The target was a DUF928 domain-containing protein from unclassified Moorena.

Target sequence: MPPTDSAPQKSNGSGSRGGCEQLPREWVTLLIPSTEVVAQTISGHPRFFWYFSEPVDVPIVFILVDTVEKEIIFETRIDSGQVGIISVEVPENSPELIANPPGLEEKDRKIYNWSVTLECDRENPPKTSYYRSWIERVSQSPELEQKLAVVGANTNSSTSELLHQQAIIYAEAGAWFDALDALYQAQAANPNDSSIRADFIALLEQVGLSRVAQ

Starting binder sequence: LNTEKYIKELEKAAHTGNLDEYKKLKKEFLDELDDAIEKAVEEGISDEELFELLSERDDFIAIAANLDYWIKHR

The two are predicted to dock like this:
């Protein structure tokens, strides 16, 4: 039976780690809404977000794992990281997440694990710091589908306005990853719109991530 | 159960480069975790205890996947 509220951010930093032992304990923060629930998406290819509080001069590895099949379904490596928010999107050519239908029994729920790992000692890997959480894909409810269809039918909206409206709908529906991704893309489409940035910050503040919103 | 001990032993095998031992331990520990969970469910454990066991198994799976990645790309 998969856990229903086991989405904590964990760090396994200790012992002889070649270069990582001097790192701040809160160097990496995953952008998740709670450590008490598994955060949700309706997307088969979600985008994941995390934050670096200081520059990262070692490789960063992102891994998405199917815990039922015990397989890595997507992996990527980033050479270094700057202070701020980093994201990775699961590409279309990777296996999509399987959606859990409504009313599914807990033993049948498919939950994925995702992790951000700092490769502090390439020669001696086992004591690397890991930051990990869970994600669950859920079926799109008829209510959510209708709300998204109404917004999408408005031919007068710009790309950024459409994405911004979608983000609000996703956030109200509890689709955390979709709300973040929509705001992220809306901001990229119109960097001058301060209301998009304000809503991104507000979403993070709602879940206690105020320091990341700086 | 003894997930922390399993993780330490698995990491040691990966570090020494003994891939046959690594694969053996990974399978053995996963089987033991799955067996413990199945037995606990049959014996009617509380939802809280089941949650902890599943969380420990999932942690082991995630750590093993990261070691698999490193072994593949070293």
């Amino acid at each position: 039976m998969p856990p229903t509220d086991s989405a904590p951010q964990k760090s396994n930093g200790s012992g002889s780690r070649g270069g990582c032992e001097q790192l701040p304990r809160e160097w990496v923060t995953l952008l998740i809404p709670s450590t008490e629930v598994v955060a949700q998406t309706i997307s088969g290819h979600p985008r994941f977000f995390w934050y670096f509080s200081e520059p990262v001069d070692v490789p960063i590895v992102f891994i998405l794992v199917d815990t039922v099949e015990k397989e890595i379904i997507f992996e990527t490596r980033i050479d270094s990281g700057q202070v701020g928010i980093i994201s990775v999107e699961v590409p279309e050519n990777s296996p999509e997440l399987i959606a859990n239908p409504p009313g599914l029994e807990e033993k049948d729920r498919k939950i994925y694990n995702w992790s951000v790992t700092l490769e502090c000692d390439r020669e001696n890997p086992p004591k690397t710091s890991y930051y990990r959480s869970w994600i669950e894909r859920v079926s799109q409810s008829p209510e959510l589908e209708q709300k998204l269809a109404v917004v999408g039918a408005n031919t007068n909206s710009s790309t950024s306005e459409l994405l911004h409206q979608q983000a609000i709908i996703y956030a109200e529906a509890g689709a955390w990853f979709d709300a973040l991704d929509a705001l992220y893309q809306a901001q990229a489409a119109n960097p001058n719109d301060s209301s998009i940035r304000a809503d991104f910050i507000a979403l993070l503040e709602q879940v206690g991530l105020s320091r990341v919103a700086q | 159960l003894n997930t922390e001990k399993y993780i330490k032993e698995l990491e040691k095998a990966a570090h020494t480069g003994n891939l046959d031992e690594y694969k053996k331990l990974k399978k053995e520990f996963l089987d033991e975790l799955d067996d413990a969970i199945e037995k606990a469910v049959e014996e009617g454990i509380s939802d809280e205890e089941l949650f902890e066991l599943l969380s420990e198994r999932d942690d082991f799976i995630a750590i093993a996947a990261n070691l698999d990645y490193w072994i593949k790309h070293r």

Every structure and binding outcome described here came from computer prediction, not from measurement.

## Round 1: L50F/D59Y/A65Q

We began in the binder's third helix. L50 lay against the target's M1, D59 formed a salt bridge with its R132, and A65 touched its V65 and I72. L50F/D59Y/A65Q was predicted to impair binding severely, so the starting design remained our template, the best binder so far.

The variant could not be placed reliably on the target. Losing a charge pair or putting a polar amide against hydrophobic side chains might have hurt, but the mutations could not be judged separately.

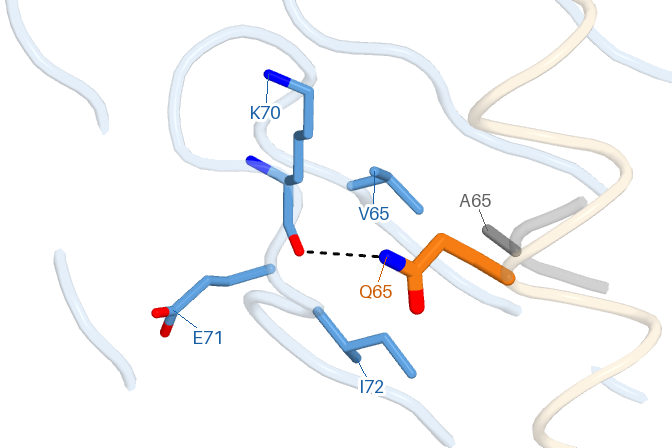
A65Q near target V65, K70 and I72, with the old side chain gray, the new one orange and target residues blue, as in all close-ups. Only one of the repeated predictions is pictured each time, with dashes for its possible hydrogen bonds; the text goes by what most predictions agree on, which may be fewer bonds.

## Round 2: I61S/A62S/K72L

In the same helix, I61 rested on the target's T67 and K70, A62 touched its N113, and K72 paired with its E75. With I61S/A62S/K72L, predicted binding dropped sharply, and we kept the template.

Again no trustworthy arrangement emerged. Giving up both isoleucine's nonpolar bulk and lysine's charge was a plausible cause.

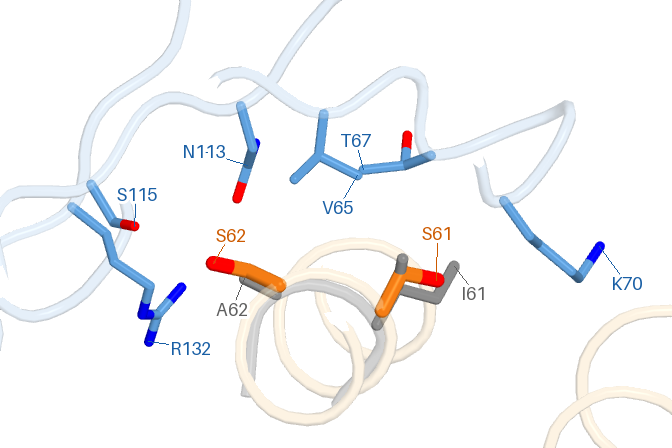
I61S/A62S with target T67, K70 and N113.

## Round 3: E11L/W70L

Binder E11, in the first helix, grazed the target's P126, while W70, in the third, lay on its P125. The computed verdict on E11L/W70L was detrimental, and neither mutation was kept.

L11 settled against P126, and L70 reached the target's E119, P125 and T128. However, the binder shifted and its K72 lost the salt bridge to target E75. Leucine may have been a poor substitute for a broad aromatic ring against proline.

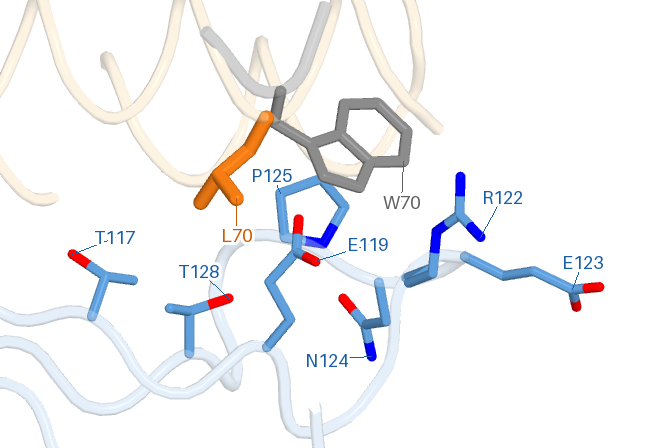
W70L with target E119, P125 and T128.

## Round 4: H15R

H15, in the binder's first helix, touched and hydrogen-bonded to the target's N124. Our calculations indicated that H15R favored complex formation, and it entered the template.

The arginine lay along both N124 and P125, and binder L67 also came to rest on P125. Although the hydrogen bond disappeared, the longer side chain apparently covered this target loop better.

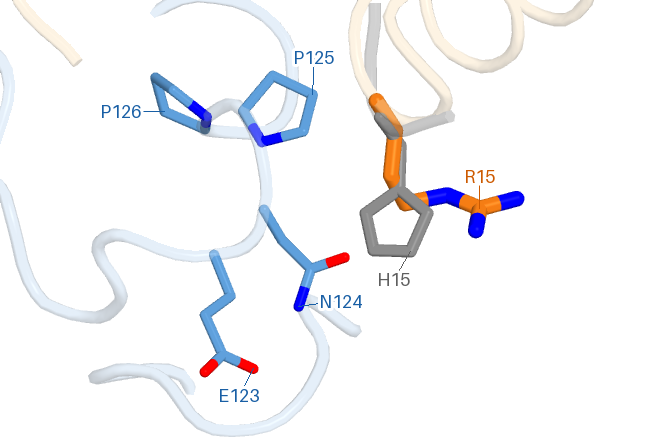
H15R beside target N124 and P125.

## Round 5: D47E

D47, in the binder's third helix, had no lasting contact with the target. In predicted binding, D47E left the binder about on par with the template, and it was not adopted.

Glutamate found no steady partner either, and binder D59 lost a contact with target K10. Lengthening an unengaged acid seemed to offer little.

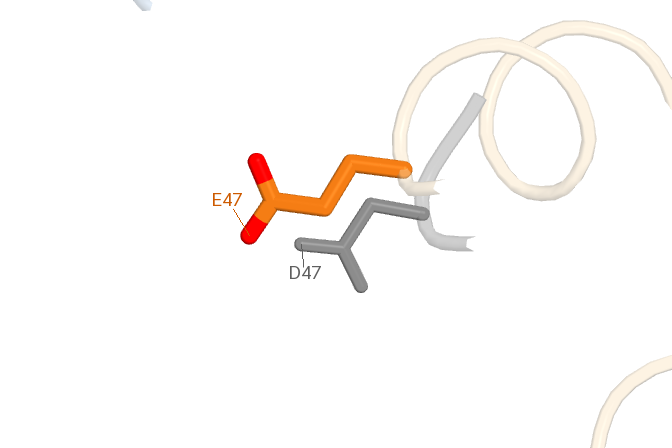
D47E, with no target residue near enough to be drawn.

## Round 6: L54I/I61M

Along the third helix, L54 touched the target's K107, and I61 its T67 and K70. L54I/I61M brought no real change in modelled binding, so the template stood.

I54 fell out of contact, while M61 added the target's V65 and binder D34 formed a salt bridge with target K70. Either gains offset losses, or both positions tolerated another hydrophobic residue.

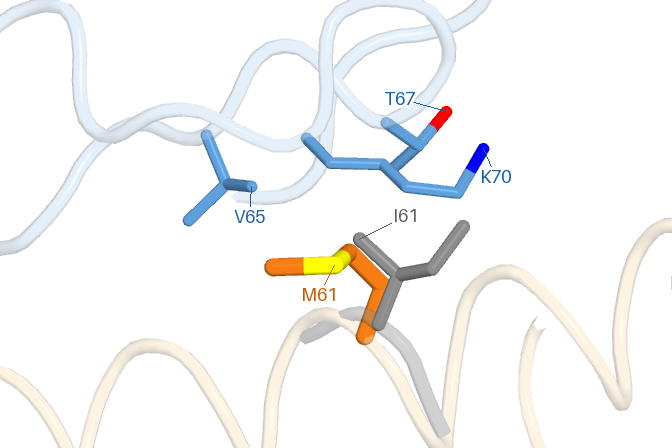
I61M against target V65, T67 and K70.

## Round 7: E9I/A62T

E9, in the first helix, made no steady contact with the target, and A62 touched only its N113. E9I/A62T was predicted to improve binding greatly, and this variant became the template.

I9 stayed out of the interface, but T62 hydrogen-bonded to N113 and nestled against the target's Y130 and R132. The binder repositioned, bringing its F51 onto target W134, its S55 into a hydrogen bond with R132, and its D34 into a salt bridge with target K70. Threonine, offering both a hydroxyl and a methyl group, looked the likelier contributor, though this round alone could not establish that.

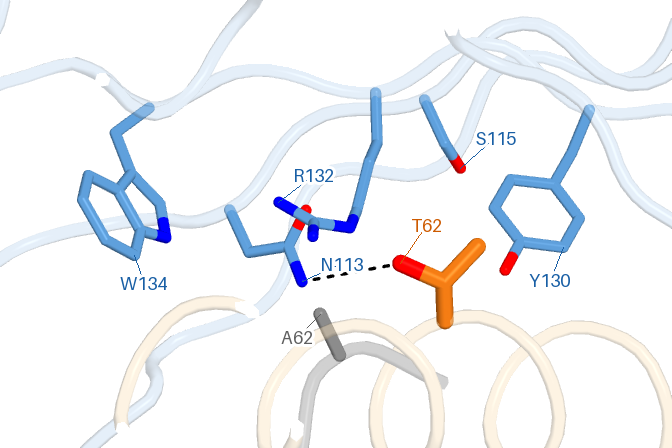
A62T among target N113, Y130 and R132.

## Round 8: D59I/L67I/K72I

Binder D59 now hydrogen-bonded to the target's Y130 as well as pairing with its R132. L67 touched target P125, and K72 paired with target E75. With D59I/L67I/K72I, expected binding went down, and we discarded the set.

I67 still touched P125, but I59 merely leaned on R132, I72 had no steady partner, and the binder shifted. The loss of the salt bridges, which isoleucine cannot form, was the likeliest explanation.

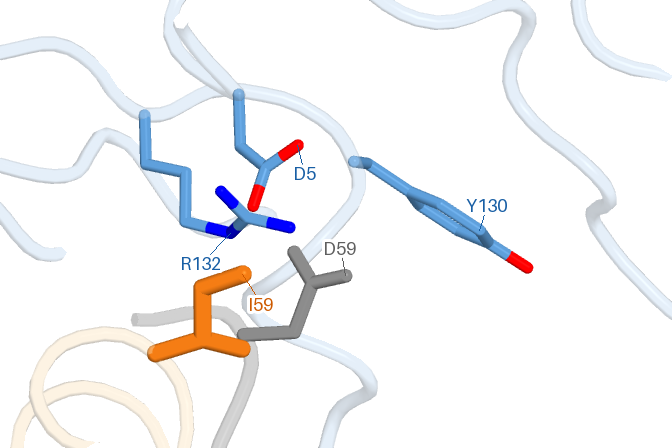
D59I beside target Y130 and R132.

## Round 9: S55A/R57A/Y69K

In the third helix, S55 hydrogen-bonded to the target's R132, R57 sat near the like charge of its K70, and Y69 spread over its V61, I63, E75 and R77. The prediction for S55A/R57A/Y69K was strongly detrimental, and the template was retained.

The binder moved. A55 touched target W134 but lost the bonds to R132, and A57 made no steady contact. K69 paired with E75 and touched target I72, but left V61 and I63. Lost hydrogen bonds and aromatic packing may have outweighed the new salt bridge and any relief from repulsion.

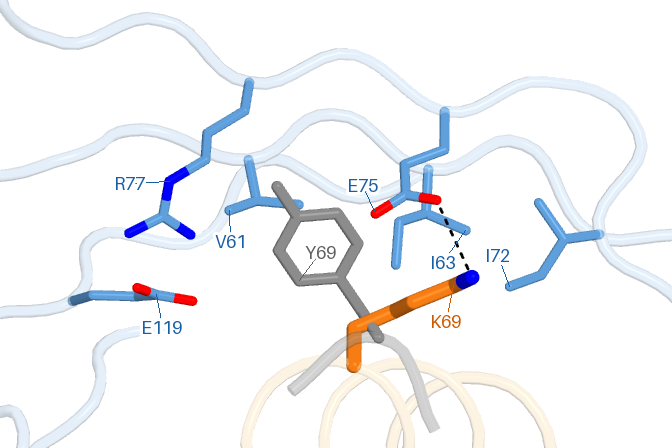
Y69K with target V61, I63, I72 and E75.

## Round 10: T62A

Binder T62 was hydrogen-bonded to the target's N113 and packed against its Y130 and R132. T62A restored the original alanine while leaving I9 in place. Our calculations indicated that it strongly disfavored complex formation, so threonine stayed.

Alanine touched only N113. The binder shifted, its F51 left target W134, and its S55 lost a hydrogen bond to R132. This isolated the threonine's contribution and suggested that it held the surrounding helix in position.

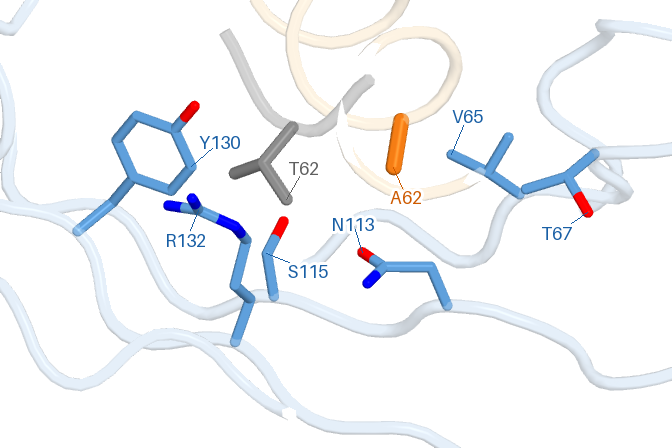
T62A with target N113, Y130 and R132.

## Round 11: L54K

Binder L54 now only brushed the target's W134. L54K left computed binding about level with the template's, and was not carried forward.

Lysine skimmed target E106 without forming a salt bridge, and binder Y69 lost contact with target R77. Position 54 appeared to be peripheral.

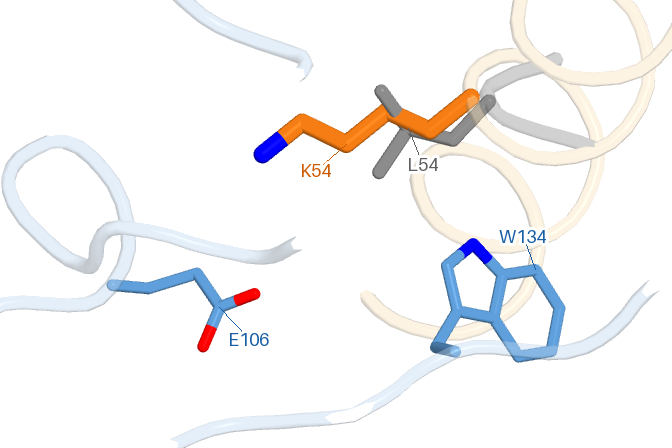
L54K near target E106 and W134.

## Round 12: E11Q/F51Y/S55Q

Binder E11 had a salt bridge with the target's R17, F51 rested on its W134, and S55 hydrogen-bonded to its R132. E11Q/F51Y/S55Q made no appreciable difference in the model, so the template stayed.

Q11 traded the salt bridge for a hydrogen bond to the backbone of target P126. Y51 kept W134 and bonded to the backbone of target T35, while Q55 kept R132 and touched W134. The new hydrogen bonds may only have replaced ones made with water.

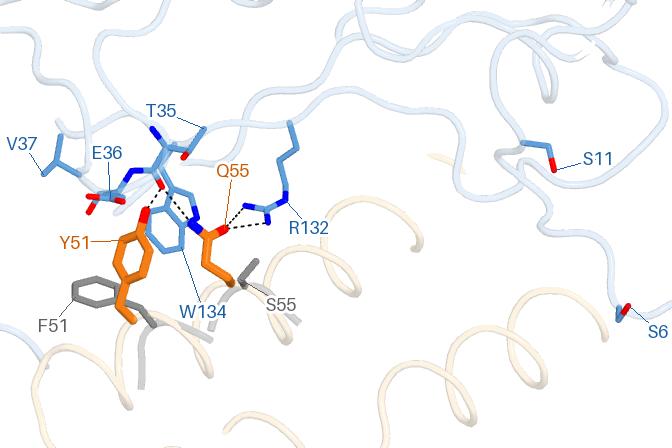
F51Y/S55Q with target T35, R132 and W134.

## Round 13: S55D/A65F/L67W

In the third helix, S55 hydrogen-bonded to the target's R132, A65 touched its I63 and I72, and L67 lay on its P125. S55D/A65F/L67W was predicted to improve binding, and all three mutations joined the template.

D55 formed a salt bridge with R132 and touched the target's S11 and W134. F65 spread across the target's V65, K70 and I72, and W67 stayed on P125. An acid facing arginine and aromatic rings on nonpolar surfaces all made chemical sense, but none could be credited individually.

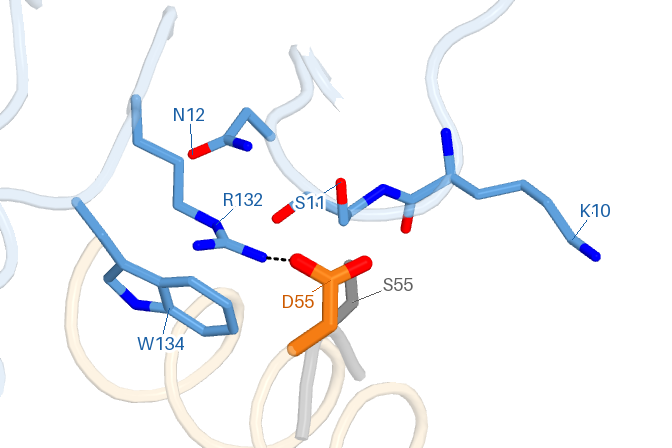
S55D beside target S11, R132 and W134.

## Round 14: D59E

Binder D59 touched and hydrogen-bonded to the target's Y130 and paired with its R132. With D59E, predicted binding stayed about where it was, and we kept aspartate.

Glutamate preserved those interactions and added packing against R132. The carboxylate seemed to matter more than the length of the side chain.

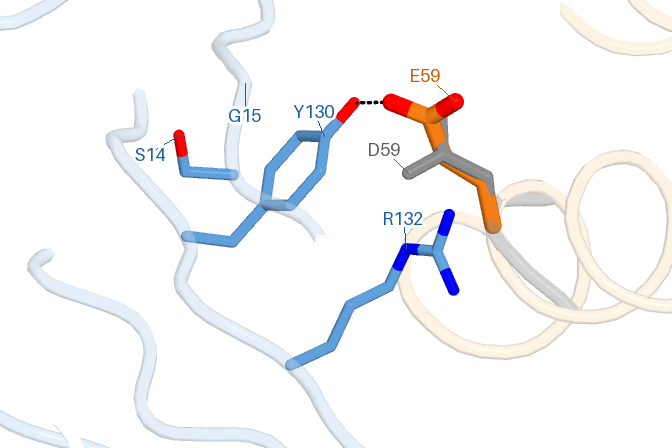
D59E beside target Y130 and R132.

## Round 15: L30V/E52K/I63V

L30, in the binder's second helix, touched the target's K70. In the third helix, E52 had no steady partner, and I63 lay against the target's R17 and Y130. The computed verdict on L30V/E52K/I63V was detrimental, and the template held.

V30 still touched K70 and K52 remained unengaged, while V63 kept Y130 but lost R17. Reduced packing may have been responsible, though the charge reversal could also have contributed.

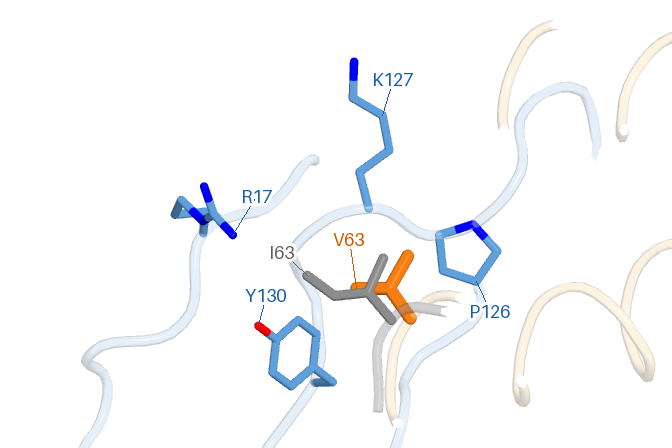
I63V with target R17 and Y130.

## The resulting design

The best design overall came from round 13 and carried E9I/H15R/S55D/A62T/A65F/L67W. It was predicted to bind far better than the starting design, with a confidently modelled interface.

Final binder sequence: LNTEKYIKILEKAARTGNLDEYKKLKKEFLDELDDAIEKAVEEGISDEELFELLDERDDFITIAFNWDYWIKHR

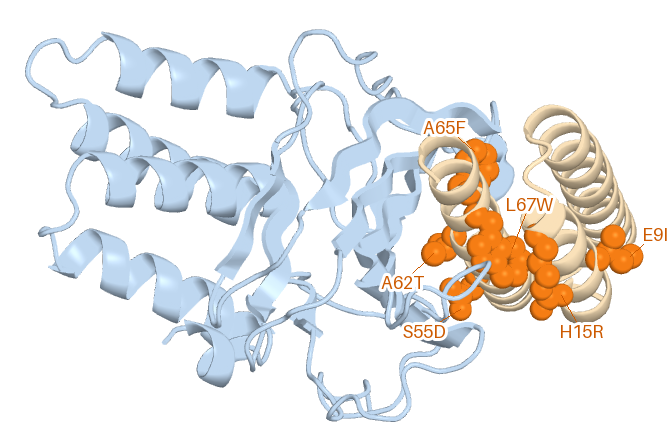
The final complex, with the target pale blue, the binder pale orange and the side chains that differ from the start as orange spheres.

## What this target wants

The predictions favored an interface carried mainly by the binder's third helix. The clearest single-residue evidence supported threonine at 62, bonded to target N113, and arginine at 15, along the target's N124–P125 loop.

Evidence from combined mutations and modelled contacts favored acids at 55 and 59 facing target R132, with either aspartate or glutamate at 59, and lysine at 72 facing target E75. It also pointed to sizeable hydrophobic or aromatic residues at 61, 65 and 69 over the target's V61, I63, V65 and I72. Isoleucine suited position 63 against target R17 and Y130, as did an aromatic ring at 51 against target W134 and tryptophans at 67 and 70 against target P125. Positions 47 and 54 tolerated the changes tried.

The predictions argued most firmly against alanine at 62. More tentatively, they discouraged removing the charges at 59 and 72, shrinking the side chains at 61, 63 or 70, and putting glutamine at 65 or lysine at 69, where the target's surface was largely hydrophobic.